Client: The target is bacterial ribosome-binding factor A, which helps the small ribosomal subunit mature. Where does my nanobody sit on it?

Target: METTRQNKISRLLQKELSEIFLLQTKAMPGILISVSAVRISPDMSIARVYLSVFPSEKAEEMVKNINENMKSIRFELGTRVRHQLRIIPELKFFVDDSLDYIEKIDSLLK

Starting nanobody: QVQLVESGGGMVQPGGSLRLSCAASGFTFDYYFDAWVRRAPGKGPEWVSTIFQVLGPTYYADSVKGRFTISRDNAKNTLYLQMNSLKPEDTALYYCARRVIDFDGDERRIRFYWGQGTQVTVSS

Predicted starting complex, target first:
């Protein structure tokens, strides 16, 4: 179970990372990246960031590229939250494949 | 007890407009997004549109892009789908859905909640 502080930090990171990705994808028509969830480790050293990518067929490649550029993203994050966090966690990005469940609507309606 | 309730469906002529609503209640999850999904007669489910939790970015299926607009009023906990320039092909049962993420320890758990659907019929 996350502590109140972990939850507050996770929600802050979700908000700020969402804005970073929104700005970075403005020049990429037809591409959308959204931060679906953030899970921070108990010692706050690592944040696992789950990303929804549209179109979904580009998700794995995009997340791989995002992980390869983690340091740049973390730097930008740091400039946004430096007055709220003393230590910025390392970021690890994962694909959120939740849209695959939409095809199961019949089983969920029963 | 979580609940999604759709409304606003009906019969409309081609070229007409309808606004669907989806009232959400009982949700206490930290992470979610909302979507509209439709099921036309004799066909499987078709994703229509998604609106994300933070900043509200939206994404649309090509078949509705430019004609439909998804939105959310967080104060009223209500999701909307504005449907303009309706075509007979838009005839379907429209569902709202909320996908939530919950964590059990470090394990990420995904759950979908669906409403009962609201019927949209586009015909002369």
């Amino acid at each position: 179970m996350e502590t109140t502080r972990q939850n507050k930090i996770s929600r802050l990171l979700q908000k700020e990372l969402s804005e970073i990705f929104l700005l970075q994808t403005k020049a990429m028509p037809g591409i959308l990246i959204s931060v679906s969830a953030v899970r921070i480790s108990p010692d706050m050293s690592i944040a696992r960031v789950y990303l929804s990518v549209f179109p979904s067929e580009k998700a794995e490649e995009m997340v791989k590229n995002i992980n390869e550029n983690m340091k740049s993203i973390r730097f930008e994050l740091g400039t946004r939250v430096r007055h709220q966090l003393r230590i910025i966690p390392e970021l690890k990005f994962f694909v959120d494949d939740s849209l695959d469940y939409i095809e199961k609507i019949d089983s969920l309606l029963k | 007890q979580v609940q999604l309730v759709e409304s606003g469906g009906g019969m409309v002529q081609p070229g007409g407009s309808l606004r669907l609503s989806c009232a959400a209640s009982g949700f206490t999850f930290d992470y979610y997004f909302d979507a509209w999904v439709r099921r036309a007669p004799g066909k499987g489910p078709e994703w229509v549109s998604t609106i994300f939790q933070v900043l509200g970015p939206t994404y649309y299926a090509d078949s509705v892009k430019g004609r439909f607009t998804i939105s959310r009023d967080n104060a009223k906990n209500t999701l909307y789908l504005q449907m303009n320039s309706l075509k007979p092909e838009d005839t379907a049962l429209y569902y709202c859905a909320r996908r939530v993420i919950d964590f059990d320890g470090d394990e990420r758990r995904i759950r979908f909640y669906w409403g009962q659907g609201t019927q949209v019929t586009v015909s002369s």

Consultant: It covers a sheet, neighboring helices and the loop leading into the C-terminal helix. All structures and outcomes here are computed predictions, not assay results. Numbering runs sequentially along each chain, without an antibody scheme. Each variant is compared with the reference, the best design so far.

Client: What does changing nanobody tyrosine 59 to tryptophan do? In CDR2, it touches target Leu32 and Phe54.

Consultant: It is predicted to boost binding and becomes the reference. Trp59 keeps both contacts and adds target Gly30 and Pro55, probably because its larger ring covers more nonpolar surface.

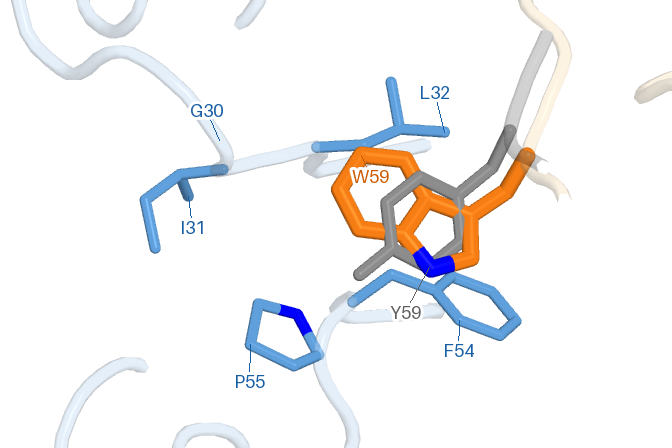
Tyrosine 59 (gray) to tryptophan (orange), with target Gly30, Leu32, Phe54 and Pro55 (blue). Only one of the repeated predictions is pictured each time, with dashes for its possible hydrogen bonds; a bond that most other predictions lack is treated as absent in the text.

Client: And phenylalanine 103 to tyrosine? This CDR3 ring rests against target Ala37, Arg39 and Tyr50.

Consultant: Predicted binding is far weaker, with no reliable placement on the target. The site may have no room for the added hydroxyl.

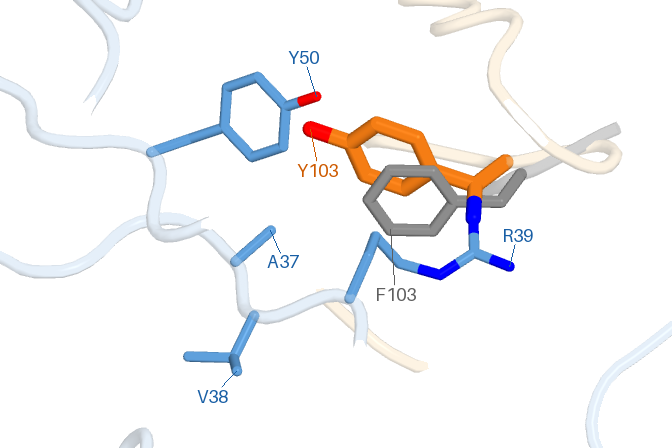
Phenylalanine 103 to tyrosine, with target Ala37, Arg39 and Tyr50.

Client: What about leucine 55 to glycine, where CDR2 meets target Ser18 and Glu19?

Consultant: It is predicted to diminish binding. Gly55 makes no lasting contact, and neighboring contacts rearrange, suggesting that leucine helps seat the loop.

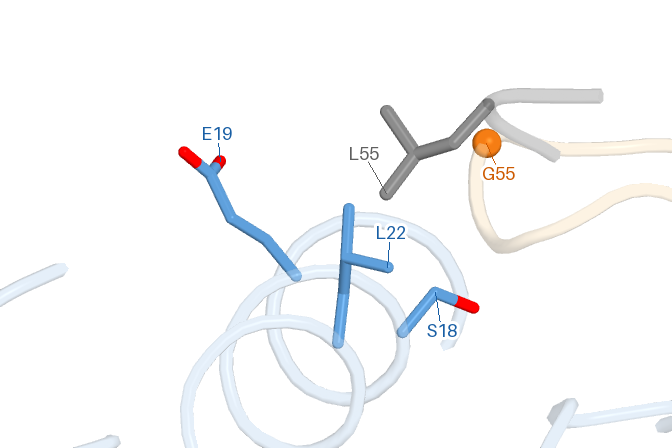
Leucine 55 to glycine, with target Ser18, Glu19 and Leu22.

Client: Isoleucine 101 to arginine? In CDR3, it touches target Ala37.

Consultant: This variant is much less likely to bind, by the model, and its placement is uncertain. A long, charged side chain may fit poorly near target Arg39.

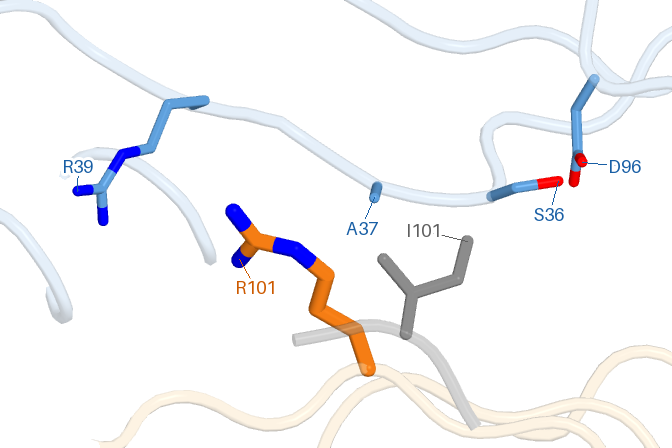
Isoleucine 101 to arginine, overlaid on the reference pose, with target Ala37 and Arg39.

Client: Tyrosine 31 to phenylalanine? This CDR1 residue touches target Arg11, Gln14 and Ala37, and hydrogen-bonds to the target's Val38 backbone.

Consultant: The substitution is predicted to stabilize the complex and is kept. Phe31 lies against target Gln14, Ala37 and Val38, while binder Asp30 gains a salt bridge to target Arg11. The ring apparently matters more than the hydrogen bond.

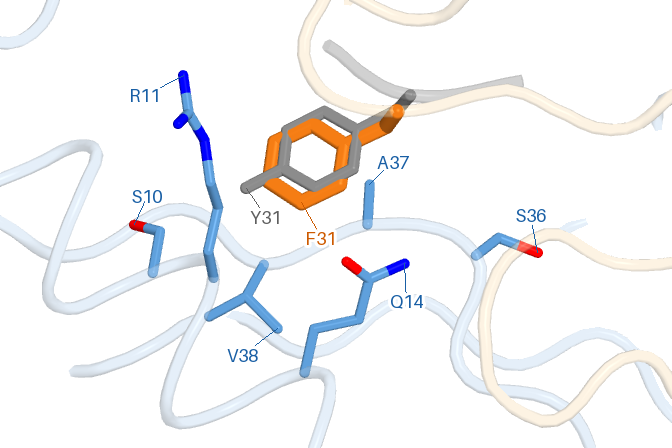
Tyrosine 31 to phenylalanine, with target Arg11, Gln14, Ala37 and Val38.

Client: Threonine 50 to valine, where CDR2 contacts target Leu99?

Consultant: Predicted binding is much weaker. Val50 only grazes that leucine, and framework contacts with the C-terminal helix shift. The side chains are similar in size, so threonine's hydroxyl may support the local geometry.

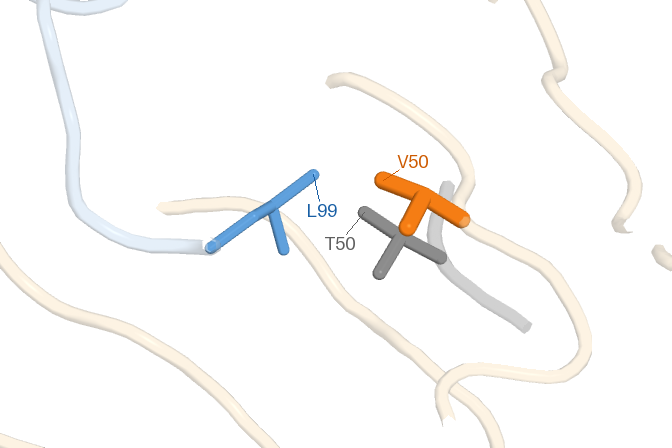
Threonine 50 to valine, with target Leu99.

Client: How about arginine 108 to leucine? In CDR3, it leans on target Tyr50 and pairs with target Asp96.

Consultant: It is predicted to destabilize the complex greatly. Leu108 still touches the tyrosine, making the lost salt bridge the likely cause.

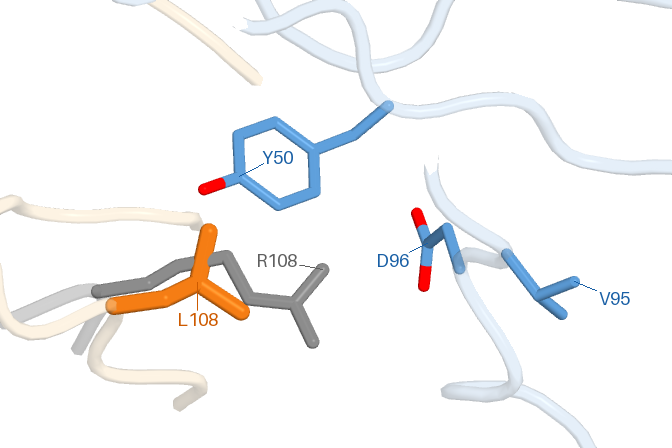
Arginine 108 to leucine, with target Tyr50 and Asp96.

Client: Phenylalanine 103 to methionine, at the contact with target Ala37, Arg39 and Tyr50?

Consultant: Binding is far less likely, by the model, and no dependable pose emerges. A flexible chain probably cannot replace the flat ring.

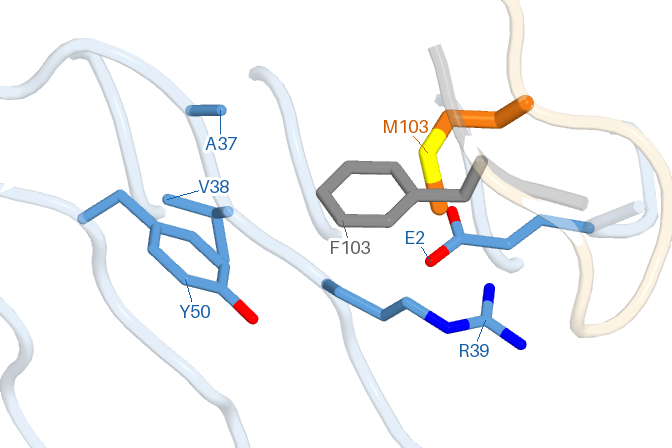
Phenylalanine 103 to methionine, overlaid on the reference pose, with target Ala37, Arg39 and Tyr50.

Client: Phenylalanine 31 to asparagine, together with phenylalanine 33 to arginine? In CDR1, the first touches target Gln14, Ala37 and Val38, the second target Leu99.

Consultant: The pair is predicted to diminish binding sharply. Asn31 hydrogen-bonds to target Gln14, Arg33 makes polar contacts including a salt bridge to target Asp100, and the nanobody shifts. These bonds may not repay the lost aromatic packing, though neither substitution can be blamed alone.

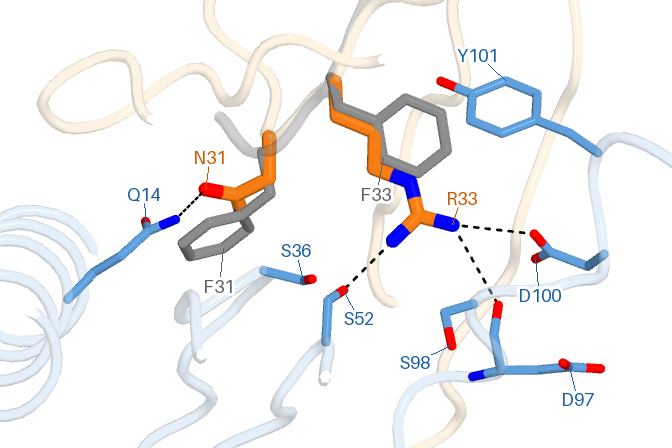
Phenylalanine 31 to asparagine and phenylalanine 33 to arginine, with target Gln14, Ser52 and Asp100.

Client: Aspartate 104 to leucine? This CDR3 residue has no persistent target contact.

Consultant: Predicted binding is far weaker. Leu104 has no lasting contact either, so the contacts do not explain it.

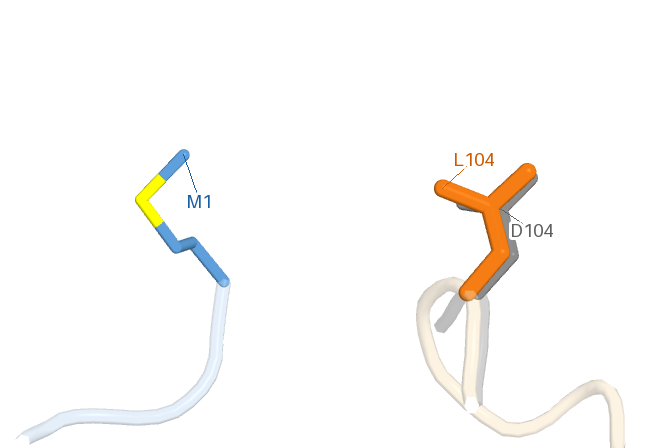
Aspartate 104 to leucine, with target Met1.

Client: Phenylalanine 103 to aspartate, where the ring meets target Ala37, Arg39 and Tyr50?

Consultant: It is predicted to destabilize the complex severely, leaving no trustworthy pose. A negative charge near that arginine seems a poor substitute for ring packing.

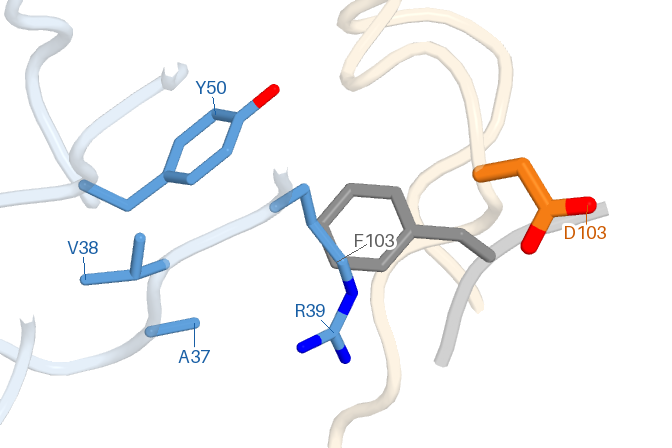
Phenylalanine 103 to aspartate, with target Ala37, Arg39 and Tyr50.

Client: Aspartate 30 to tyrosine, plus phenylalanine 52 to valine? Asp30 in CDR1 pairs with target Arg11, while Phe52 in CDR2 covers target Leu32, Ser34, Ser52 and Phe54.

Consultant: The variant is much less likely to bind, by the model, and cannot be placed reliably. Losing the salt bridge, the broad ring contact or both could explain it.

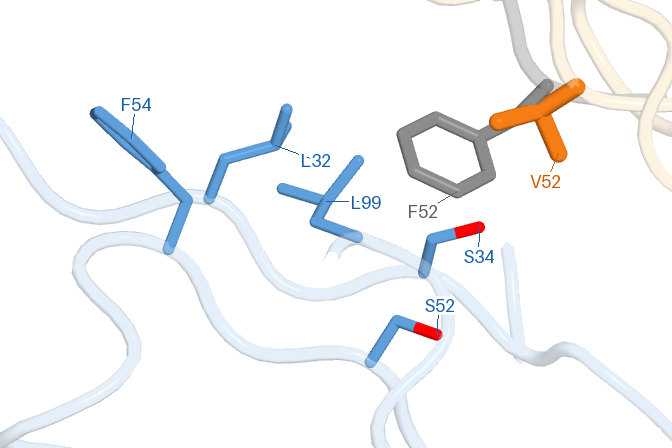
Phenylalanine 52 to valine, with target Leu32, Ser34, Ser52 and Phe54.

Client: What of phenylalanine 103 to glycine, against target Ala37, Arg39 and Tyr50?

Consultant: Predicted binding is much weaker, with no convincing arrangement. Glycine removes the side chain and may loosen the loop.

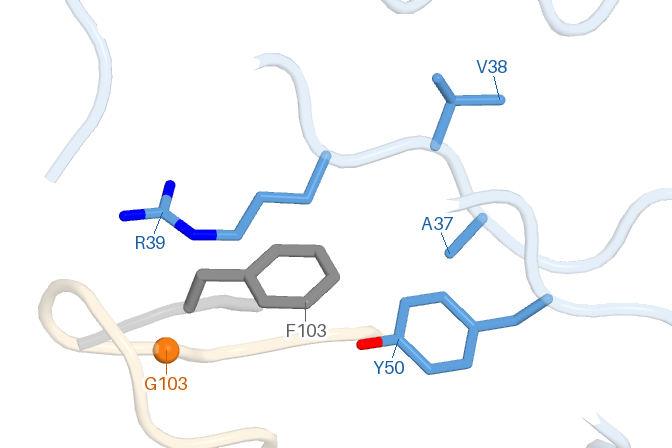
Phenylalanine 103 to glycine, overlaid on the reference pose, with target Ala37, Arg39 and Tyr50.

Client: Phenylalanine 33 to glutamine, with phenylalanine 112 to leucine? The first touches target Leu99; the second, in CDR3, target Ser98, Ile102 and Ile105.

Consultant: Together they are predicted to boost binding, and both enter the reference. Gln33 hydrogen-bonds to the target's Ser36 backbone, and Leu112 meets target Tyr101. The new bond or an easier fit against the helix may help, but their contributions cannot be separated.

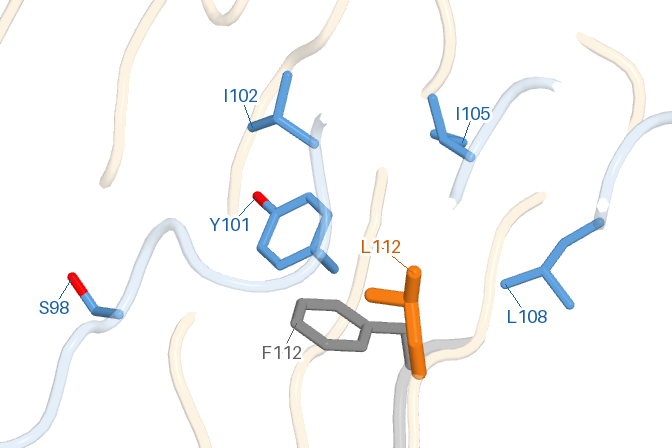
Phenylalanine 112 to leucine, with target Ser98, Tyr101, Ile102 and Ile105.

Client: Tryptophan 59 to tyrosine? It currently touches target Gly30, Leu32 and Phe54.

Consultant: This is predicted to diminish binding greatly. Tyr59 gains a hydrogen bond to target Ser34 but loses the glycine contact, again suggesting that the broader ring fits better.

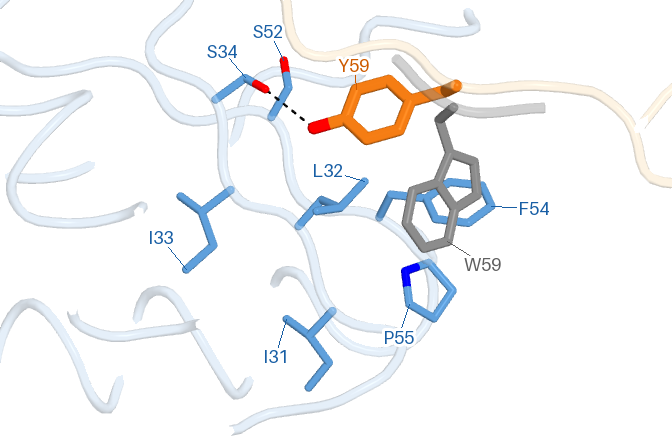
Tryptophan 59 to tyrosine, with target Leu32, Ser34 and Phe54.

Client: Glutamine 53 to threonine, where CDR2 hydrogen-bonds to target Gln14?

Consultant: Predicted binding is far weaker. Thr53 keeps that bond, but binder Phe52 loses target Leu32 and Ser98, so the cost may be indirect.

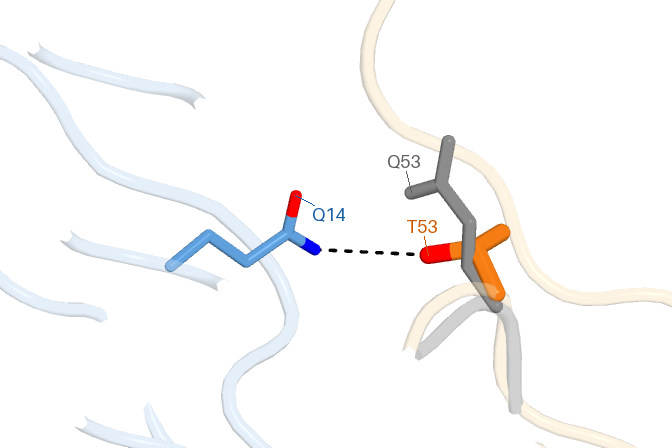
Glutamine 53 to threonine, with target Gln14.

Client: Glycine 105 to proline? Its backbone, in CDR3, hydrogen-bonds to target Arg39.

Consultant: It is predicted to destabilize the complex strongly, and the pose is uncertain. Proline's rigid ring probably prevents the backbone shape that glycine allows.

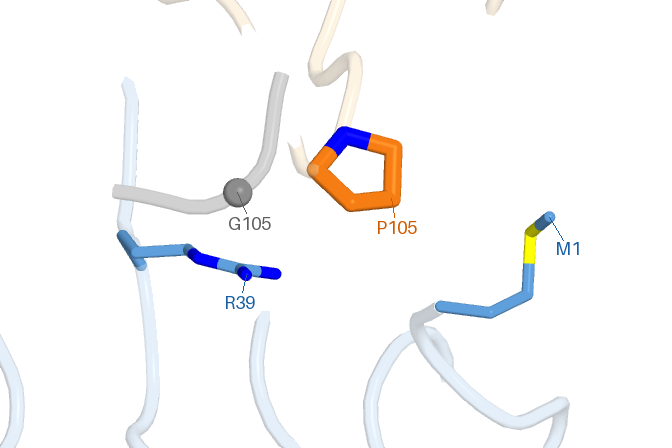
Glycine 105 to proline, overlaid on the reference pose, with target Met1 and Arg39.

Client: And phenylalanine 31 to asparagine alone, beside target Gln14, Ala37 and Val38?

Consultant: Predicted binding is weaker. Asn31 merely brushes target Gln14, Ser36 and Ala37, consistent with this patch preferring a nonpolar ring.

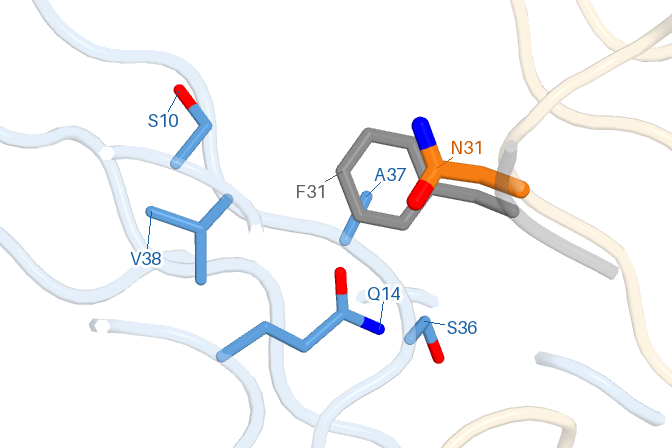
Phenylalanine 31 to asparagine, with target Gln14, Ser36, Ala37 and Val38.

Client: Arginine 99 to serine? This CDR3 residue pairs with target Asp96 and Asp100, hydrogen-bonds to the target's Asp97 backbone, and touches target Ser98 and Tyr101.

Consultant: The variant is far less likely to bind, by the model. Ser99 only skims target Ser98, presumably being too short and lacking the charge to engage this acidic stretch.

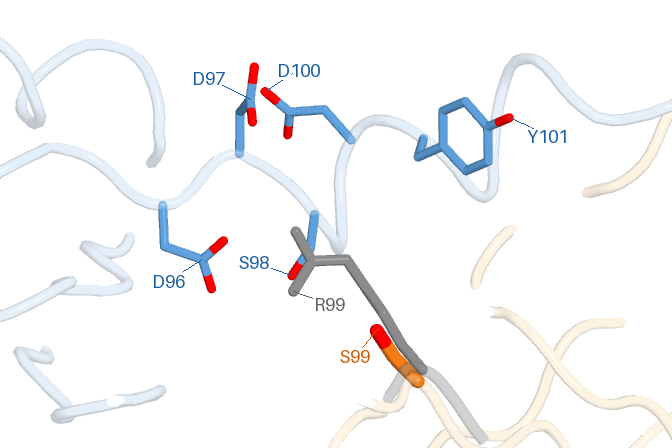
Arginine 99 to serine, with target Asp96, Ser98 and Asp100.

Client: Which design comes out best?

Consultant: The one combining tyrosine 31 to phenylalanine, phenylalanine 33 to glutamine, tyrosine 59 to tryptophan and phenylalanine 112 to leucine. Its predicted binding is far stronger than the starting design's, with a confidently modelled interface.

Final nanobody: QVQLVESGGGMVQPGGSLRLSCAASGFTFDFYQDAWVRRAPGKGPEWVSTIFQVLGPTWYADSVKGRFTISRDNAKNTLYLQMNSLKPEDTALYYCARRVIDFDGDERRIRLYWGQGTQVTVSS

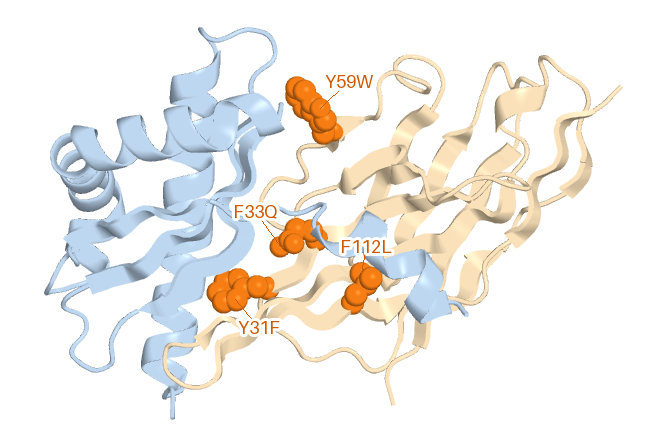
The final complex, with the target pale blue, the binder pale orange and the substituted side chains as orange spheres.

Client: What does this target want from a binder?

Consultant: The predictions favor aromatic rings on the sheet: binder Phe31 and Phe103 around target Ala37, and binder Phe52 and Trp59 over target Leu32 and Phe54. Shape seems to matter closely, since even tyrosine cannot replace Phe103.

They also favor complementary charges, especially binder Arg99 and Arg108 near target Asp96. Binder Asp30 and Asp106 pair with target Arg11 and Arg48, while framework Val37, Pro45, Trp47 and Trp114 cover the C-terminal helix, though no variant isolates those contacts. Binder Gln33 and Leu112 are favored as a pair.

The predictions argue against shrinking the rings on the sheet, neutralizing those two binder arginines or putting arginine at binder position 101. They also favor keeping binder Thr50, Gln53, Leu55, Asp104 and Gly105, which may shape the loops despite making little or no direct contact.